Design review of a minibinder against an EfeO-type cupredoxin-like protein

The target is an EfeO-type cupredoxin-like domain-containing protein from Sulfitobacter sp. JL08: MCLASIGRADEQVIIVMSNTFFPDISYVEVGDTIRFVNSTTQDQTIISADAAWSVGPLAAGQEAVMTVVQGISTEFRSAALVSMDGSFSFAPTPME

The starting design is a 77-residue minibinder: RRREERWVEIEIRFTDGSEPIKIYHRVPKDPSNLKEYLEPLVKQYLKEEPGKKVLDVRVKVRYPDDPGMVEYINLKV

The two are predicted to dock like this:
């Protein structure tokens, strides 16, 4: 738990893999940053389900950062792999 | 695949006593071998934490259909 970093946004990491995002659910707050890391061997673009935001294209091994803003679309997928889904949640973590 | 068959909390602790990393992931019932499924994912994630020595990786498994059932697994990474 990173509560000692009061007043500073946390960075969440999401690894893009060939058959899943890992983690596939990220528990976030407004102001957090998300670092998407492409661990696959092909270009990857991450797009929200409503197409309101996108990250990429990321070449193999590349990464990019986005910021969680109020009202951000919380469901996303790989543009290349339509069965690969991920999400953000503003709810408290279920296993505290 | 199916989002909500099992929920895992993966806790990565480091030998230097820094804050553990907690990762939440939703795992379908298949694959049945959770260790084999999760270990490669955690190893890949840990490439983003260079220079830190892992003490252990502990997984708490919950089943949304059976909230009283909790399993604990250790991973080798």
């Amino acid at each position: 738990m990173c509560l000692a970093s009061i007043g500073r946004a946390d960075e969440q990491v999401i690894i893009v893999m060939s058959n899943t995002f890992f983690p596939d659910i990220s528990y976030v707050e407004v102001g957090d940053t998300i670092r998407f890391v492409n661990s696959t061997t092909q270009d990857q673009t991450i797009i929200s389900a409503d197409a309101a935001w996108s990250v990429g294209p990321l070449a193999a091994g590349q990464e990019a950062v986005m910021t969680v803003v109020q009202g951000i679309s919380t469901e996303f997928r790989s543009a290349a792999l339509v069965s690969m889904d991920g999400s953000f949640s503003f709810a408290p973590t279920p296993m505290e | 695949r199916r989002r909500e068959e099992r929920w895992v909390e993966i806790e990565i602790r480091f030998t230097d006593g820094s804050e553990p990393i907690k990762i939440y992931h939703r795992v379908p019932k298949d694959p049945s071998n959770l260790k084999e499924y999760l270990e490669p994912l955690v190893k890949q994630y840990l490439k983003e934490e260079p220079g830190k020595k892992v003490l252990d990786v502990r997984v708490k498994v919950r089943y949304p259909d059976d909230p009283g059932m909790v399993e604990y697994i250790n991973l080798k990474v």

The site centres on a target loop carrying F22, P23 and D24. The binder's second strand runs along this loop, while its first helix covers target V13, I15 and M17 and reaches R35. Target T93, P94 and M95, near the C-terminus, lie against the binder's strands. All structures and outcomes here come from computational prediction, and none has been confirmed by experiment. Each design adds one mutation to the baseline, meaning the best design so far.

Y45Q replaces a binder helix tyrosine that rests against target V13, I15, F22 and P23. It would seem that the mutation leaves predicted affinity where it was, so the baseline stands. Glutamine gives up P23 but keeps the other contacts and hydrogen bonds to the backbone of target V13 and F22, which may offset the missing ring.

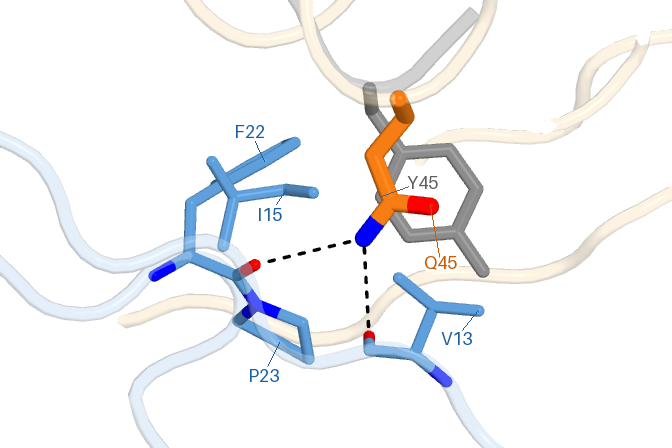
Y45Q is shown near target V13, I15, F22 and P23, with the old side chain gray, the new one orange and target residues blue. These views use one predicted model apiece and draw its polar contacts as dashes; the text follows the consensus of the predictions, so the two can differ.

E19A changes a binder loop glutamate that has no stable contact with the target. Following the mutation, predicted binding is essentially unaltered. Alanine makes no lasting contact either, so this charge probably matters little to the interface.

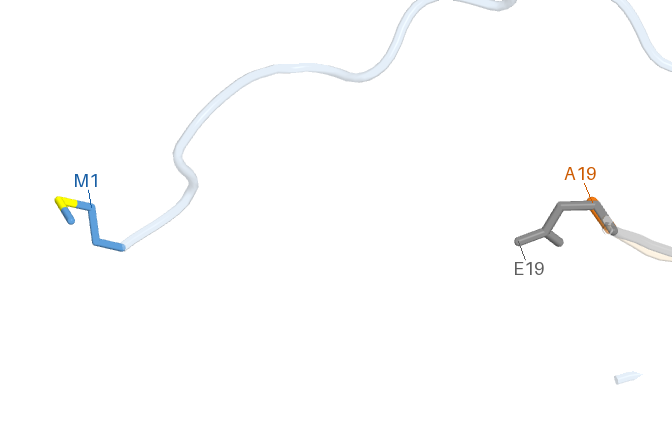
E19A is shown with target M1.

Y37V changes a binder helix tyrosine that only grazes target T20. The variant is predicted to perform worse than the baseline. Valine has no persistent target contact, though losing so light a touch hardly explains the decline.

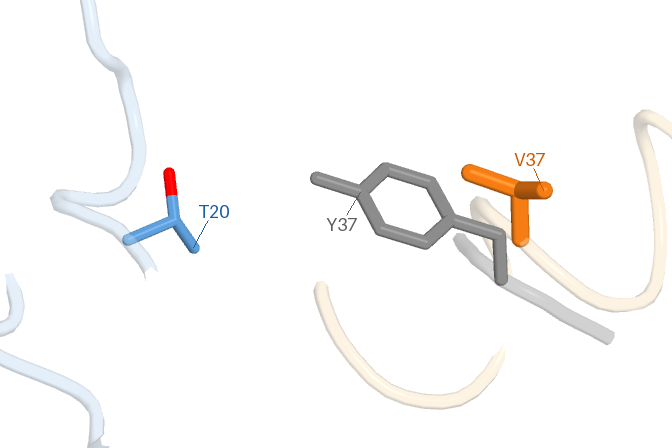
Y37V is shown with target T20.

R3W replaces a binder loop arginine that does not steadily engage the target. Modelled affinity appears to stay where it was. Tryptophan finds no partner either, and a new contact between binder L41 and target T20 brings no evident benefit.

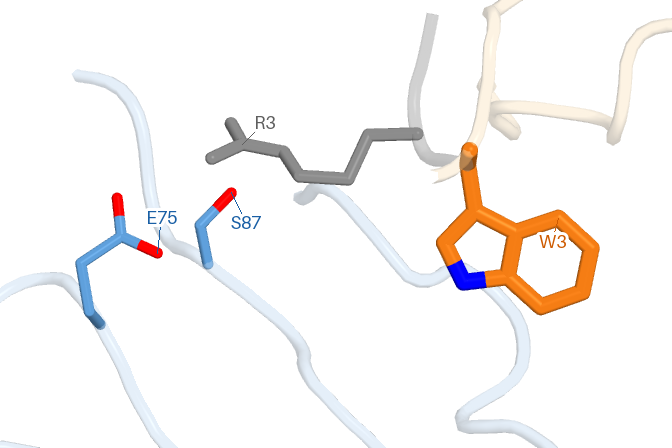
R3W is shown with target E75 and S87.

Y37I returns to the binder tyrosine that brushes target T20. With isoleucine there, predicted binding is reduced. The new residue makes no stable target contact, and binder R26 loses its salt bridge to target D24. The aromatic ring may help position the helix in a way that neither branched side chain can.

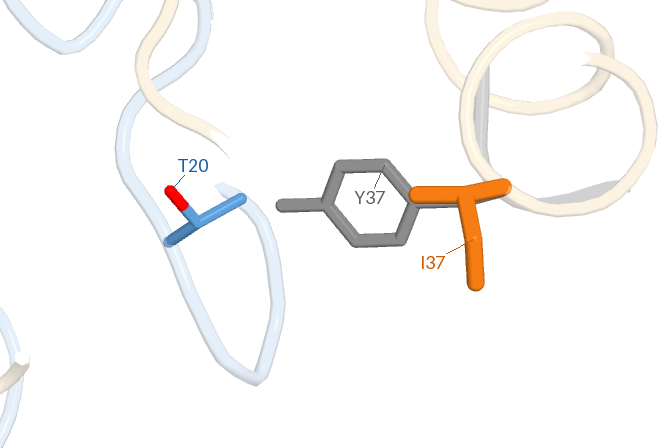
Y37I is shown with target T20.

L41I alters a binder helix leucine lying against target M17 and F22. This variant fares worse than the baseline in the prediction. Isoleucine touches the same residues, so the contacts alone give no explanation. Branching next to the backbone may fit less well here, or be less favorable for the helix.

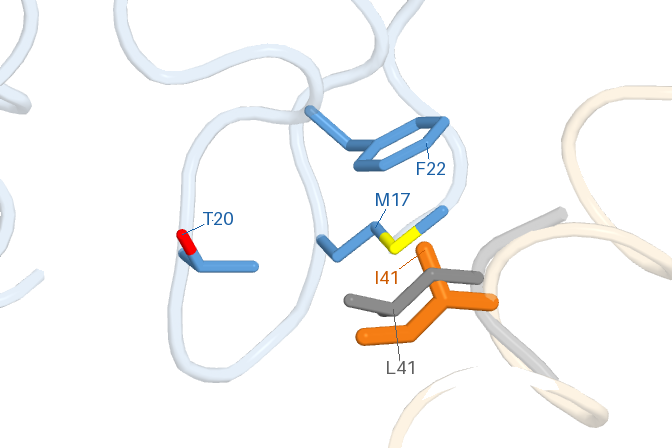
L41I is shown with target M17, T20 and F22.

Y37N puts a small polar residue in place of the binder tyrosine that skims target T20. It would seem to leave predicted affinity lower. Asparagine also lacks a steady target contact. Since polar and hydrophobic replacements both cost something, tyrosine's size or ring may matter, perhaps by supporting the binder's own fold.

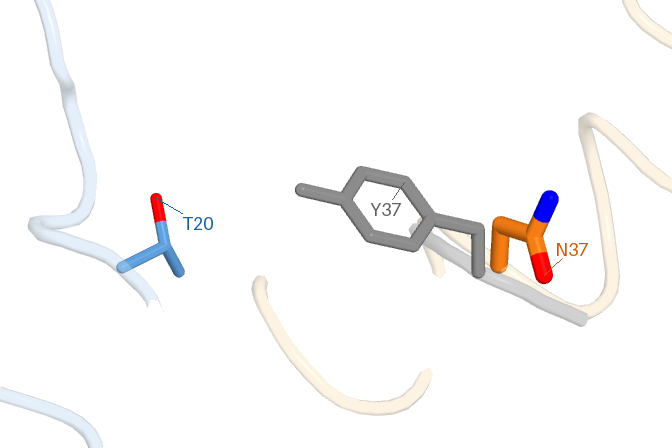
Y37N is shown with target T20.

R26T changes an arginine on the binder's second strand that lies against target D24, forming a salt bridge and a backbone hydrogen bond with it. Following the mutation, predicted binding is enhanced, and this design becomes the baseline. Threonine keeps the backbone bond and trades the salt bridge for another hydrogen bond to D24, while binder K60 gains one to the backbone of target E96. A short hydroxyl side chain may engage the aspartate with less loss of freedom than a long, flexible arginine.

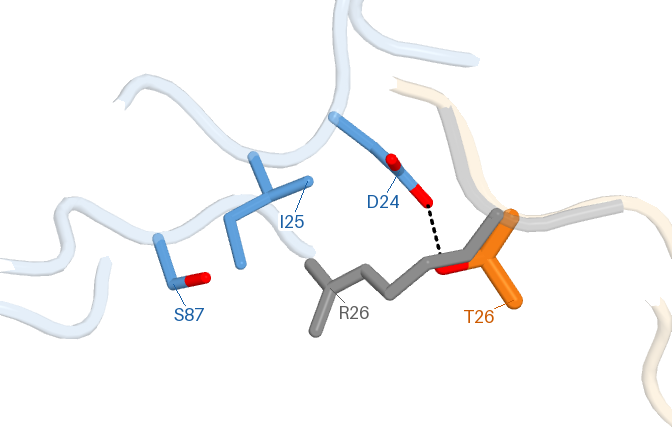
R26T is shown with target D24, I25 and S87.

H25N changes the neighboring binder histidine, which touches target T20, F22, P23 and D24 and hydrogen bonds to both the backbone and side chain of D24. The variant is predicted to perform worse than the baseline. Asparagine retains only F22, P23 and the backbone bond. Binder Y24 also loses target P94, and binder E48 loses target V13 and its salt bridge to R35. The histidine ring likely combines packing and hydrogen bonding in a way that steadies the wider interface.

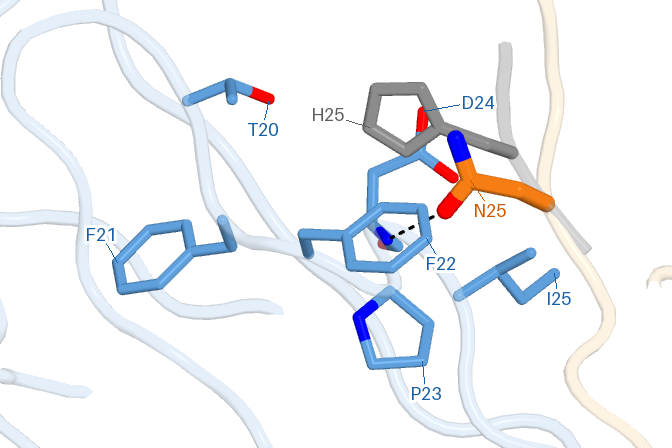
H25N is shown with target T20, F22, P23 and D24.

Q44R replaces a binder helix glutamine in contact with target M17 and S39. The mutation appears to leave computed affinity higher, and it joins R26T in the baseline. Arginine keeps both contacts and adds target I15, although binder K60 loses its hydrogen bond to target E96. With no new salt bridge, the benefit plausibly comes from the longer side chain covering more hydrophobic surface.

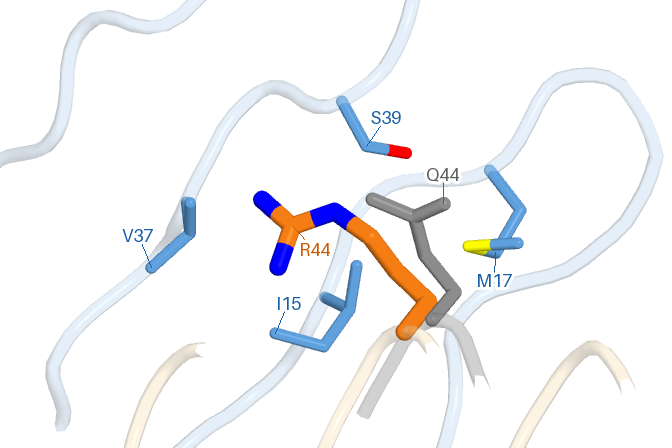
Q44R is shown with target I15, M17, V37 and S39.

L41Y substitutes an aromatic residue for the binder leucine on target M17 and F22. After this change, predicted binding is about the same, and leucine stays. Tyrosine holds both contacts, reaches target T20 and hydrogen bonds to target N19. There seems to be room for a ring, but the added contacts bring no net gain.

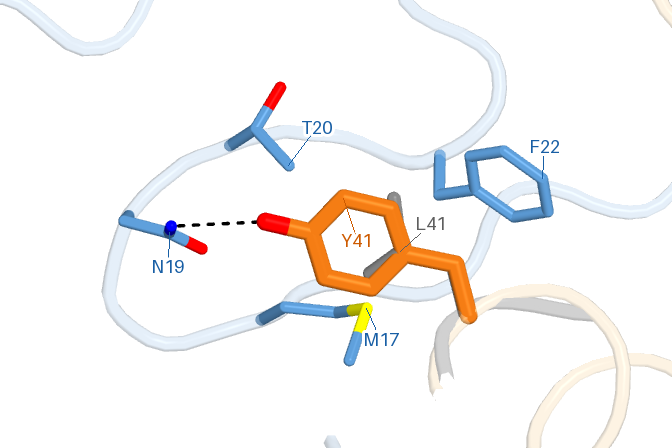
L41Y is shown with target M17, N19, T20 and F22.

Y45W enlarges the binder tyrosine that, in the current baseline, sits against target V13 and F22. The variant is modelled as on par with the baseline and is not kept. Tryptophan adds target I15 to those contacts. Taken with the glutamine result, this suggests a position that accepts quite different ways of covering the same surface.

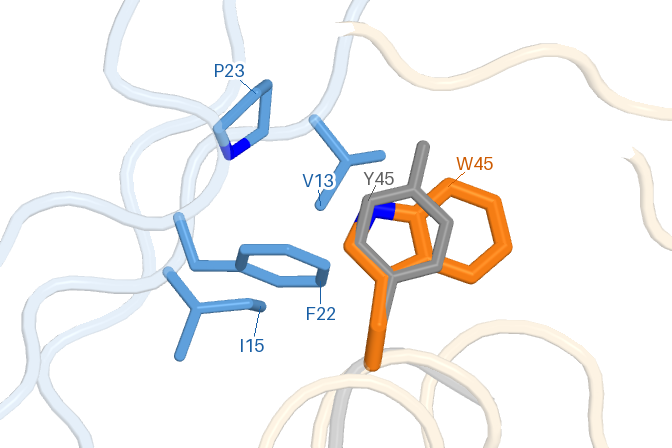
Y45W is shown with target V13, I15, F22 and P23.

E9N changes a glutamate on the binder's first strand that now only brushes target P94. It would seem that the mutation leaves predicted affinity higher, and it is carried forward with R26T and Q44R. Asparagine lightly touches target P94 and M95, and binder R44 gains a hydrogen bond to target S39. The local contacts explain little, but removing a negative charge near the target's terminal E96 may ease repulsion.

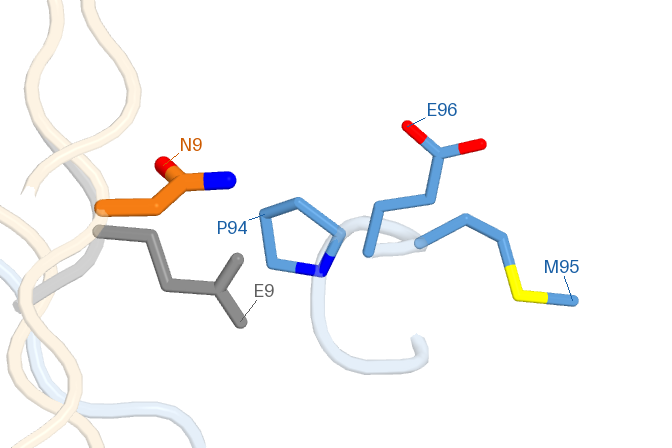
E9N is shown with target P94, M95 and E96.

I23E introduces a charge on the binder's second strand, where isoleucine presses against target F22 and P23. Following the mutation, predicted binding is greatly reduced. The binder can no longer be placed reliably, so the glutamate's contacts are unknown. Burying a carboxylate against these nonpolar rings is probably too costly.

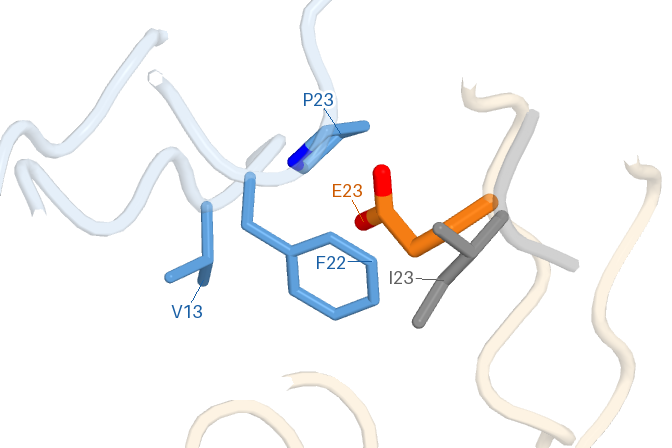
The I23E variant is overlaid on the earlier design's pose, with target V13, F22 and P23.

R62Y replaces an arginine on the binder's third strand that has only a glancing contact with target P94. The variant is predicted to perform far worse than the baseline. Tyrosine makes no stable target contact, the binder shifts on the target, and binder R44 loses its hydrogen bond to target S39. The old contact seems too slight to explain this, so arginine may help set the binding orientation indirectly.

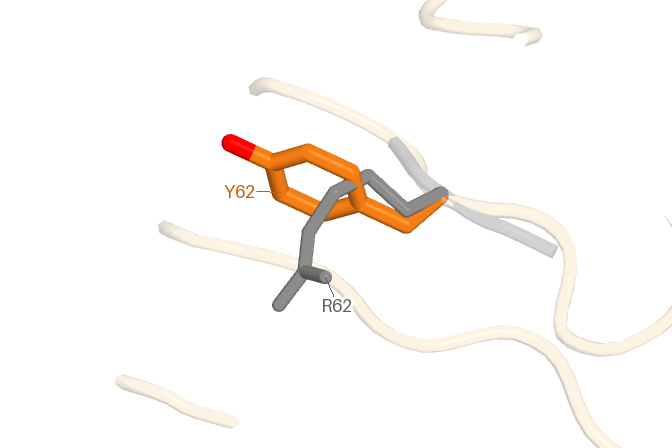
R62Y is shown with the old binder overlaid on the new pose and no target residue near enough to draw.

I23L exchanges the binder isoleucine on target F22 and P23 for its isomer. Expected affinity seems to remain where it was, and the baseline stands. Leucine keeps both contacts. Elsewhere, binder Y45 gains target P23, while binder R44 loses its hydrogen bond to target S39 and binder K60 its salt bridge to target E96. Set beside I23E, this suggests that hydrophobic character matters more here than exact shape.

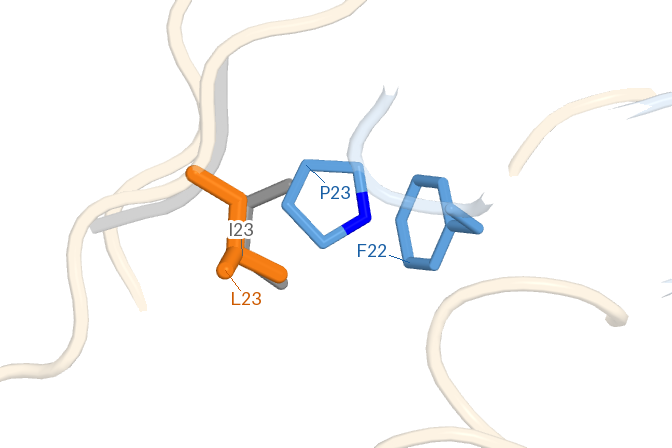
I23L is shown with target F22 and P23.

The best design carries E9N, R26T and Q44R, has a confidently modelled interface, and is predicted to bind far better than the start: RRREERWVNIEIRFTDGSEPIKIYHTVPKDPSNLKEYLEPLVKRYLKEEPGKKVLDVRVKVRYPDDPGMVEYINLKV

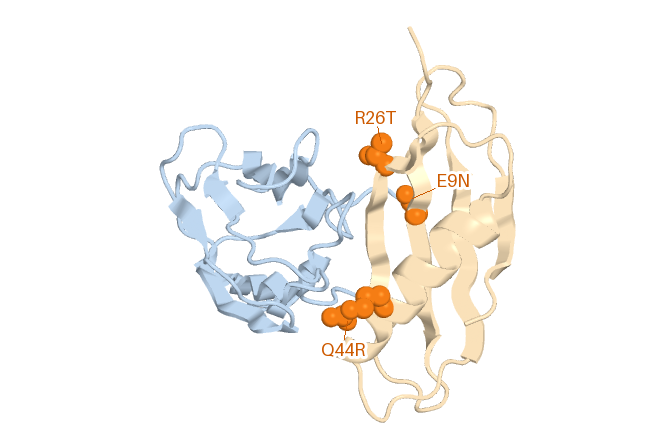
The final complex is shown with the target pale blue, the binder pale orange and side chains that differ from the start as orange spheres.

The predictions favor a binder that surrounds target F22 with nonpolar surface, here from binder I10, I23, L41 and V42. Binder position 23 takes isoleucine or leucine, position 41 leucine or tyrosine, and position 45 tyrosine, tryptophan or glutamine. At target D24, they favor binder H25, which both packs and hydrogen bonds, next to a short hydrogen-bonding residue such as T26. Toward the edges, they prefer a long arginine at binder position 44, spanning target I15, M17 and S39, and a neutral asparagine over glutamate at position 9. Binder Y24 against target Y27, T93 and P94, and salt bridges from binder E48 and K60 to target R35 and E96 respectively, complete the interface, though like I10 and V42 they are untested by mutation.

The predictions argue against glutamate at binder position 23, asparagine at 25, isoleucine at 41, smaller non-aromatic residues at 37 and tyrosine at 62. They favor keeping binder Y37 and R62, even though both scarcely touch the target.